# A nanobody against a DHHA1 domain-containing protein

The starting design was a 117-residue nanobody that lay side-on against a DHHA1 domain-containing protein from Candidatus Saccharibacteria, using its framework as well as CDR2 and CDR3.

The target sequence: MWRLVALLETYPDGKLTARLRGNLPIADTVAGYFGGGGHPYAAGFRVYESYDEIVRELVTATDQALQEAEQG

The starting nanobody: QVQLQESGGGLVQPGGSLRLSCAASGSTVSGNSVGWYRQAPGKQREPVAISFSTGVTPYAEPVKGRFTISRDNAQNKVYLQMNSLKPEDTAVYYCWLRSSETGRSSWGQGTQVTVSS

Modelled complex:
């Protein structure tokens, strides 16, 4: 079940970029949590955090965004 | 620049409660993402509770229903109320802030929480 997919790239200076895509209109909502944005089905963000931290944040953030989309 | 200072850690028996505080300076809590991470011995630092700048507040599964993050924007502080503590909650707890403008994170020095009989 592919509700949201994140392509994460890390850089030597500590930057992490994310490109989010999905089949529900939550990509911009999730990206917004991280200061980013885009389309409801395709969005992105840029932060200076480690891959492991961002993956864990994304799991939590996506679960929250899915709950909100189902309720509202 | 941005400084975060935790307090409120300590030793507590299983089932007890603690309230962690984090005082921020050099940046505002309002408008930014703030939260609490923890690191147990031999493990990677992991998020516990996050208050995203948008107001959404997810919790890690093991702490749902027991921990509550809150903000005091007027005093520029973040709190973590920890109830029904278990030995598995033993860790160093770090206050965390991510600037919405820059995407850069700041960390506190950590406060030890030990849950033991």

No affinity was measured here: every structure and every binding outcome is a computed prediction. Numbering runs sequentially along each chain and follows no antibody scheme.

Let us walk across the interface. The nanobody's framework residues Y37, Q44, R45, P47 and W107 met a target helix at E53, R56 and E57. CDR2 rested on the target's helical Y33, F34, E57, T60, A61 and Q64, while CDR3 reached toward V47 on a strand and Y48 and E49 in the loop beyond it. A script chose substitutions in the nanobody, and each mutant was compared with the best design so far, the incumbent.

## The CDR3 arginine

We begin with R98Y. In CDR3, R98 formed salt bridges with the target's E49 and E57, hydrogen-bonded to the backbone of Y33, and packed against F34, V47 and E49. The mutant was predicted to bind more weakly, and the model could not place it with confidence. Tyrosine can pack and donate a hydrogen bond, but it probably could not replace a positive charge between glutamates.

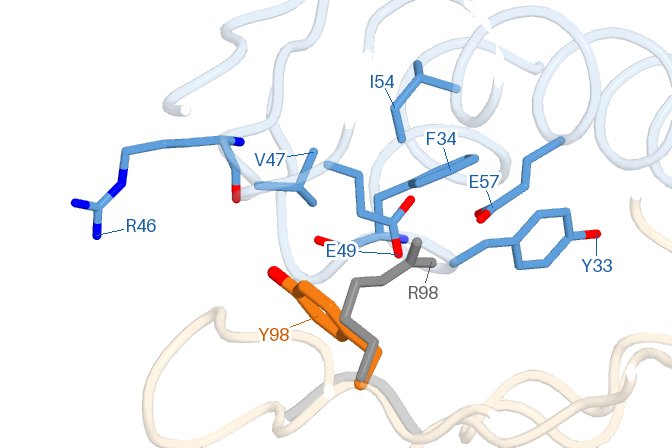
R98Y overlaid on the starting pose near target Y33, F34, E49 and E57, with the old side chain gray, the new one orange and target residues blue. Each close-up shows one of several predicted models, with close polar atoms joined by dashes; the text goes by what most predictions agree on, which may be fewer bonds.

R98Q put glutamine at the same spot between the target's E49 and E57. This mutant was far less likely to bind, by the model, and had no reliable pose. A shorter, neutral amide presumably offered too little to those carboxylates.

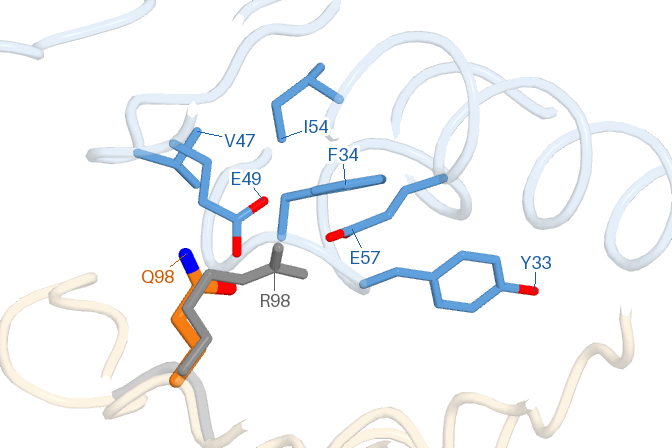
R98Q overlaid on the starting pose beside target F34, V47, E49 and E57.

## CDR2 and the far side of CDR3

Over in CDR2, V56R replaced a valine that packed against the target's Y33 and Q64. The substitution was predicted to diminish binding sharply. No dependable complex emerged, so we can only infer that a long, charged side chain fitted poorly where a compact one had been.

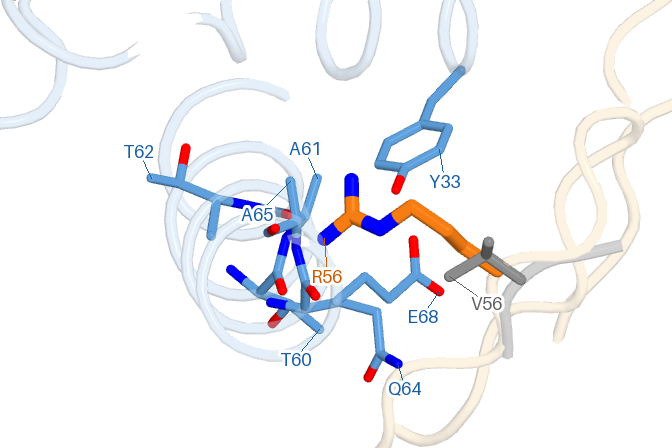
V56R overlaid on the starting pose near target Y33, Q64 and E68.

R104V changed a CDR3 arginine that leaned on the target's Y48. Predicted binding stayed about the same, and the starting design remained the incumbent. Valine still touched Y48, and the nanobody's S105 gained a backbone hydrogen bond to that tyrosine, while its R98 stopped packing on target E49. The charge at 104 was apparently dispensable.

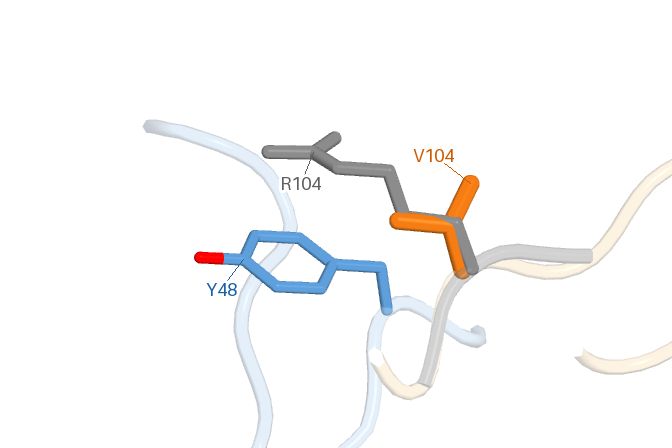
R104V beside target Y48.

Next came P58E, at a CDR2 proline resting on the target's T60. By the model, this mutant was less likely to bind, and its placement was uncertain. A carboxylate may have been unwelcome against a helix that already carried E57 and D63.

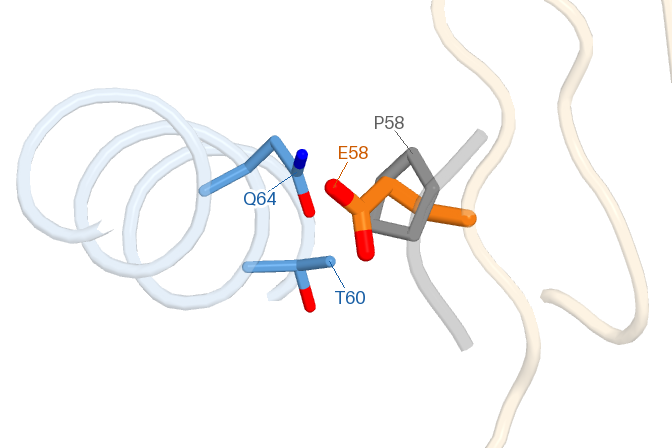
P58E near target T60 and Q64.

With S105I, isoleucine replaced a CDR3 serine that hydrogen-bonded to the target's E49. The prediction was essentially unchanged, and the substitution was not kept. Isoleucine packed against E49 instead, and the nanobody's R45 lost its salt bridge to target E53. Either polar or nonpolar contact seemed acceptable at 105.

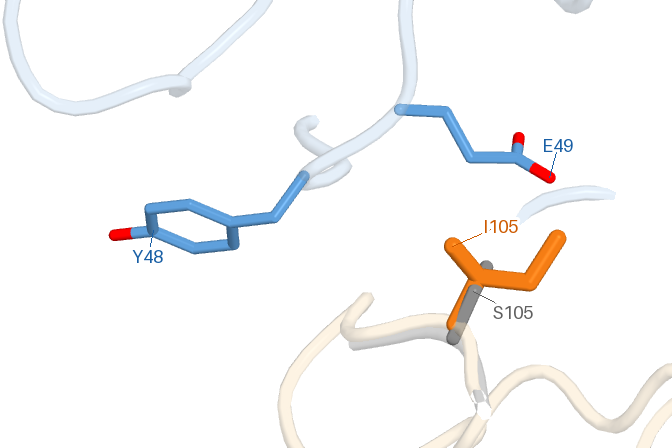
S105I beside target Y48 and E49.

G103E added a side chain to a CDR3 glycine whose backbone hydrogen-bonded to that of the target's Y48. The mutant was predicted to bind more tightly and became the incumbent. E103 preserved the backbone bond, packed against target R46 and Y48, and formed a salt bridge with R46. Elsewhere, the nanobody's Q44 and F52 gained packing on target R56 and E57, respectively, while R98 lost its packing on E49. The likeliest explanation was that glutamate had found an unused positive charge on the target's strand.

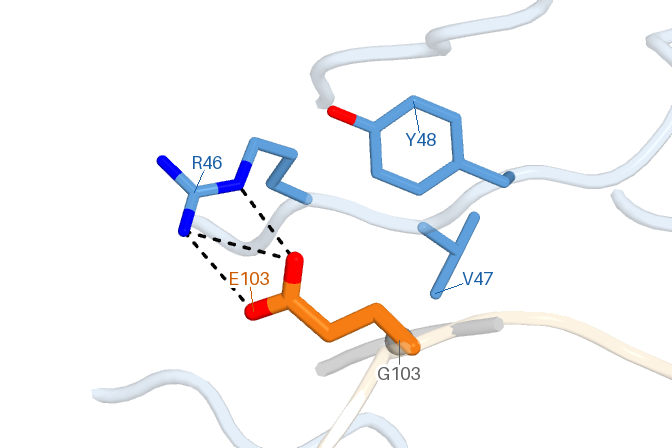
G103E beside target R46, V47 and Y48.

On this new background, T57L altered a CDR2 threonine that had no consistent contact with the target. The model rated the mutant much less likely to bind and found no convincing pose. Contacts did not explain this, though the threonine may have helped shape CDR2.

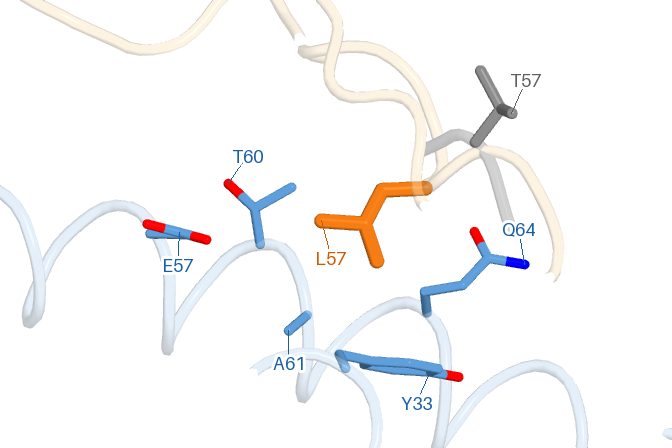
T57L overlaid on the incumbent's pose near target Y33, T60 and Q64.

## The charged positions of CDR3

R98K/E103D shortened a pair of side chains while keeping their charges. R98 had paired with the target's E49 and E57 and packed on F34 and V47, while E103 had engaged R46 and Y48. Together the substitutions were predicted to diminish binding greatly, leaving no trustworthy pose. Salt bridges depend on reach and geometry as well as charge, but this mutant could not tell us which change mattered.

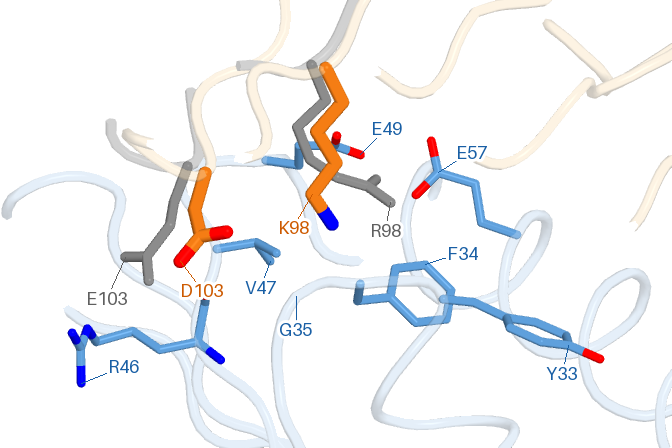
R98K/E103D near target R46, V47, E49 and E57.

R98P then placed proline at the position bridging the target's E49 and E57. Much weaker binding was predicted, with no settled arrangement of the chains. Proline lacks both the charge and the length for those interactions, and it might also have distorted CDR3.

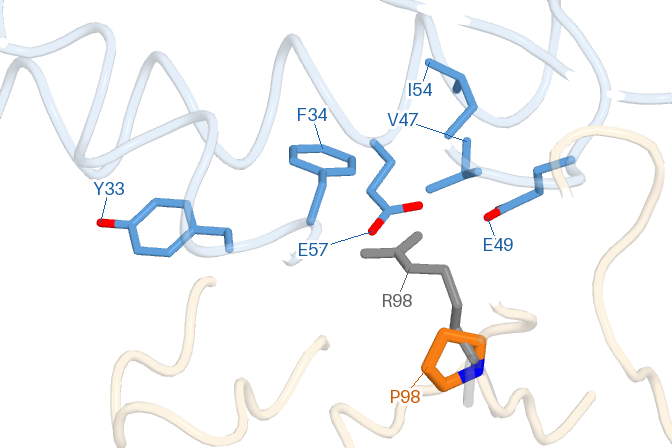
R98P overlaid on the incumbent's pose near target F34, V47, E49 and E57.

S33G/E103D combined a change in CDR1, where the nanobody's S33 only grazed the target's Y33, with shortening of the glutamate that paired with target R46. This mutant was far less likely to bind, by the model, and could not be positioned reliably. Aspartate might have fallen short of R46, or glycine might have loosened CDR1. Neither was tested alone.

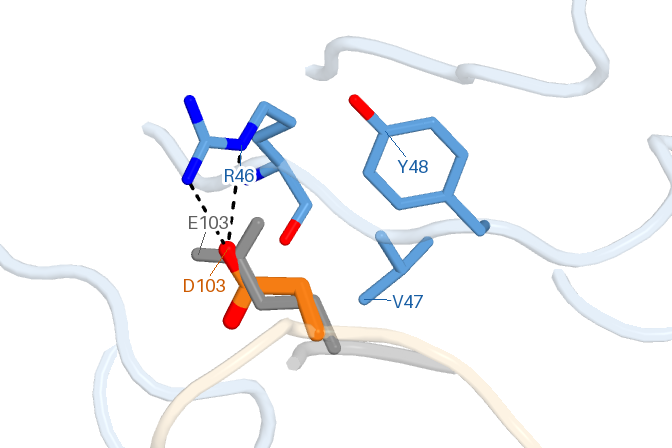
The E103D substitution beside target R46, V47 and Y48.

What about R98K by itself, exchanging the arginine between target E49 and E57 for the other strongly basic residue? It was predicted to bind far more weakly, again without a credible pose. Lysine alone could therefore have accounted for the R98K/E103D result. Taken with tyrosine, glutamine and proline, this suggested that the site needed arginine's broad guanidinium group, which can hydrogen-bond in several directions.

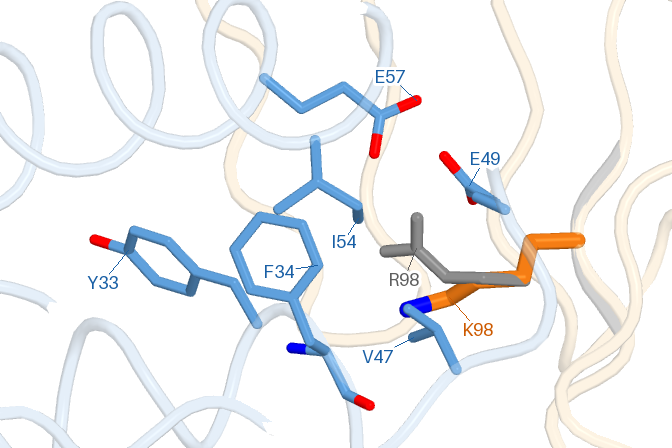
R98K near target F34, V47, E49 and E57.

## Packing against the helices and Y48

V56L/R104A enlarged the CDR2 valine touching target Y33 and Q64 and trimmed the CDR3 arginine lying on Y48. The pair was predicted to diminish binding severely, and the pose became uncertain. Crowding at 56 would agree with the V56R result, but lost packing at 104 was also possible.

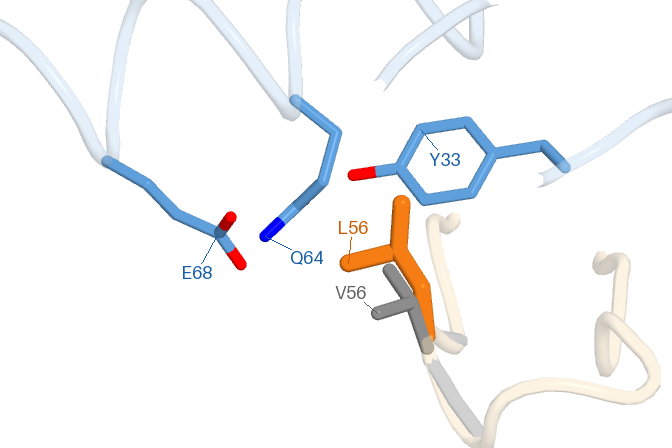
The V56L substitution overlaid on the incumbent's pose near target Y33, Q64 and E68.

R104L tried leucine in place of that same arginine on target Y48. The mutant was predicted to bind more weakly. Yet leucine still packed on Y48, and the nanobody's W96 gained contact with target E49. Since valine had been tolerated, albeit before G103E, neither lost charge nor the contacts offered a clear explanation.

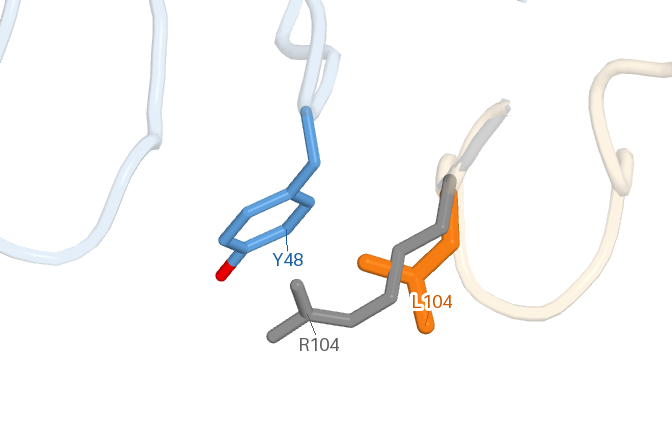
R104L beside target Y48.

I50H changed a CDR2 isoleucine that, in the incumbent, only brushed the target's E57 and T60. Binding became much less likely, by the model, which gave no firm placement. A polar, flat ring perhaps fitted badly in a space suited to an aliphatic side chain.

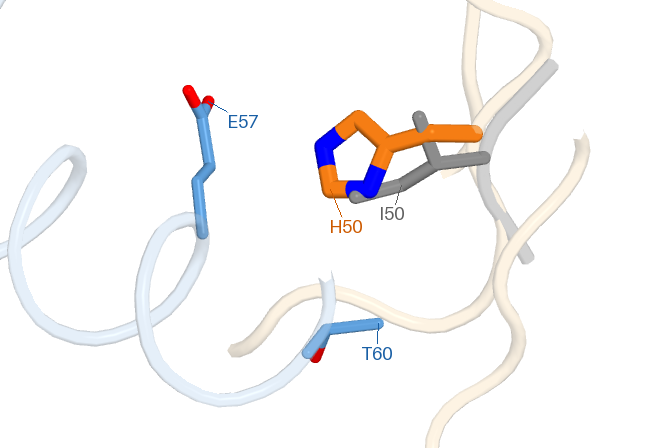
I50H near target E57 and T60.

P58A/S99D replaced the CDR2 proline, now packed against target T60 and Q64, along with a CDR3 serine that made no lasting target contact. The combination was predicted to boost binding, and it took over as the incumbent. A58 kept the Q64 contact, D99 made no steady contact either, and the nanobody's F52 lost its packing on target E57. Alanine may have suited the helix where glutamate had not, or D99 may have influenced CDR3's shape. The credit could not be divided.

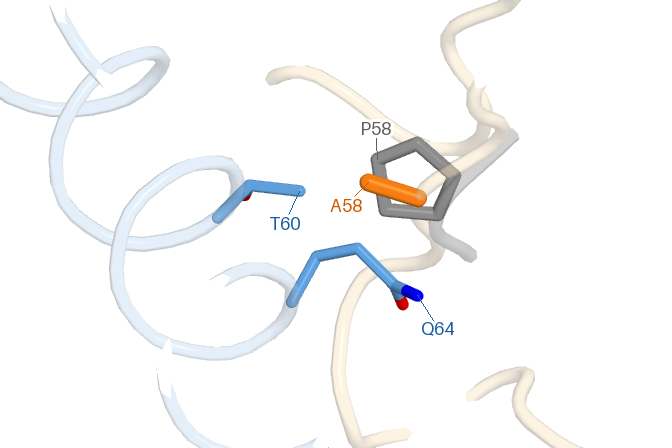
The P58A substitution beside target T60 and Q64.

S33T added a methyl group to the CDR1 serine at the fringe of target Y33. This mutant was predicted to bind more tightly and was carried forward. Threonine itself still made only glancing contact, but the nanobody's framework Y37 gained a hydrogen bond to target E49 and packing against E53 and E57. The benefit was therefore probably indirect, perhaps a subtle reseating of the nanobody.

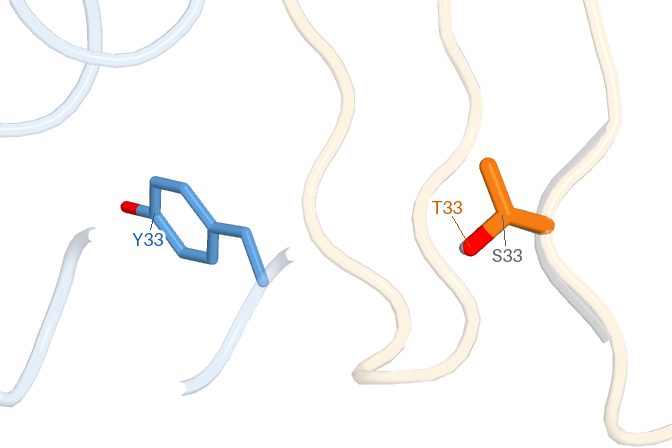
S33T beside target Y33.

F52R exchanged a CDR2 phenylalanine that packed on the target's Y33 and A61. The model predicted far weaker binding and produced no secure pose. This aromatic and aliphatic patch presumably suited a hydrophobic ring much better than a charged group.

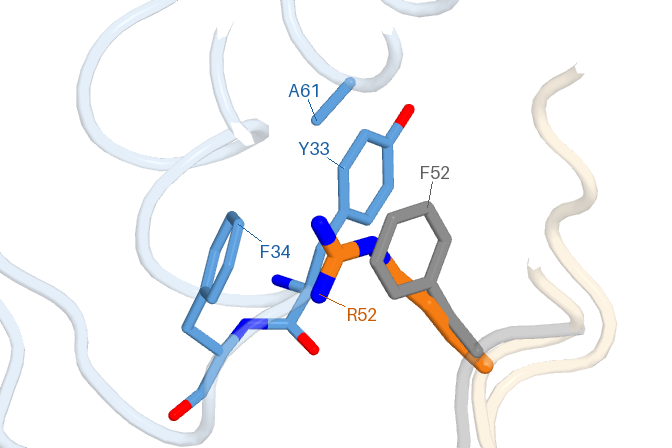
F52R overlaid on the incumbent's pose near target Y33, F34 and A61.

## The whole interface

The best design carried S33T/P58A/S99D/G103E. It was predicted to bind far more tightly than the start, although confidence in its modelled interface was only moderate.

Its sequence: QVQLQESGGGLVQPGGSLRLSCAASGSTVSGNTVGWYRQAPGKQREPVAISFSTGVTAYAEPVKGRFTISRDNAQNKVYLQMNSLKPEDTAVYYCWLRDSETERSSWGQGTQVTVSS

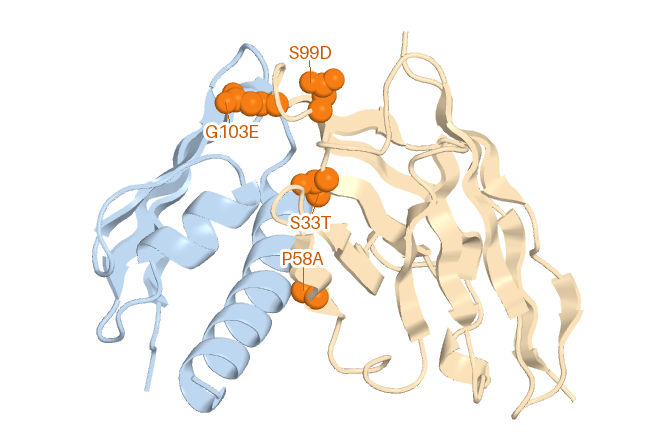
The final complex, with the target pale blue, the nanobody pale orange and side chains that differ from the start as orange spheres.

So what does this target want from a binder? Above all, the predictions favored arginine at nanobody position 98, pairing with target E49 and E57 beside F34 and V47. They also favored glutamate at 103, reaching target R46 while its backbone bonded to Y48.

Along the target's helices, they favored nonpolar CDR2 side chains: I50 against E57 and T60, F52 against Y33 and A61, and compact V56 against Y33 and Q64. Threonine was preferred at nanobody positions 33 and 57 despite little direct contact, and A58 was supported only in company with D99. The framework's Y37, Q44, R45, P47 and W107 covered the target stretch from E49 to E57, but were never varied.

There was some latitude at nanobody positions 104 and 105, where valine and isoleucine, respectively, made little difference. The predictions argued against replacing R98, even with lysine, against charges at 52, 56 or 58, and against histidine at 50 or leucine at 57 or 104. Aspartate at 103 and leucine at 56 remained suspect, though neither was tried on its own.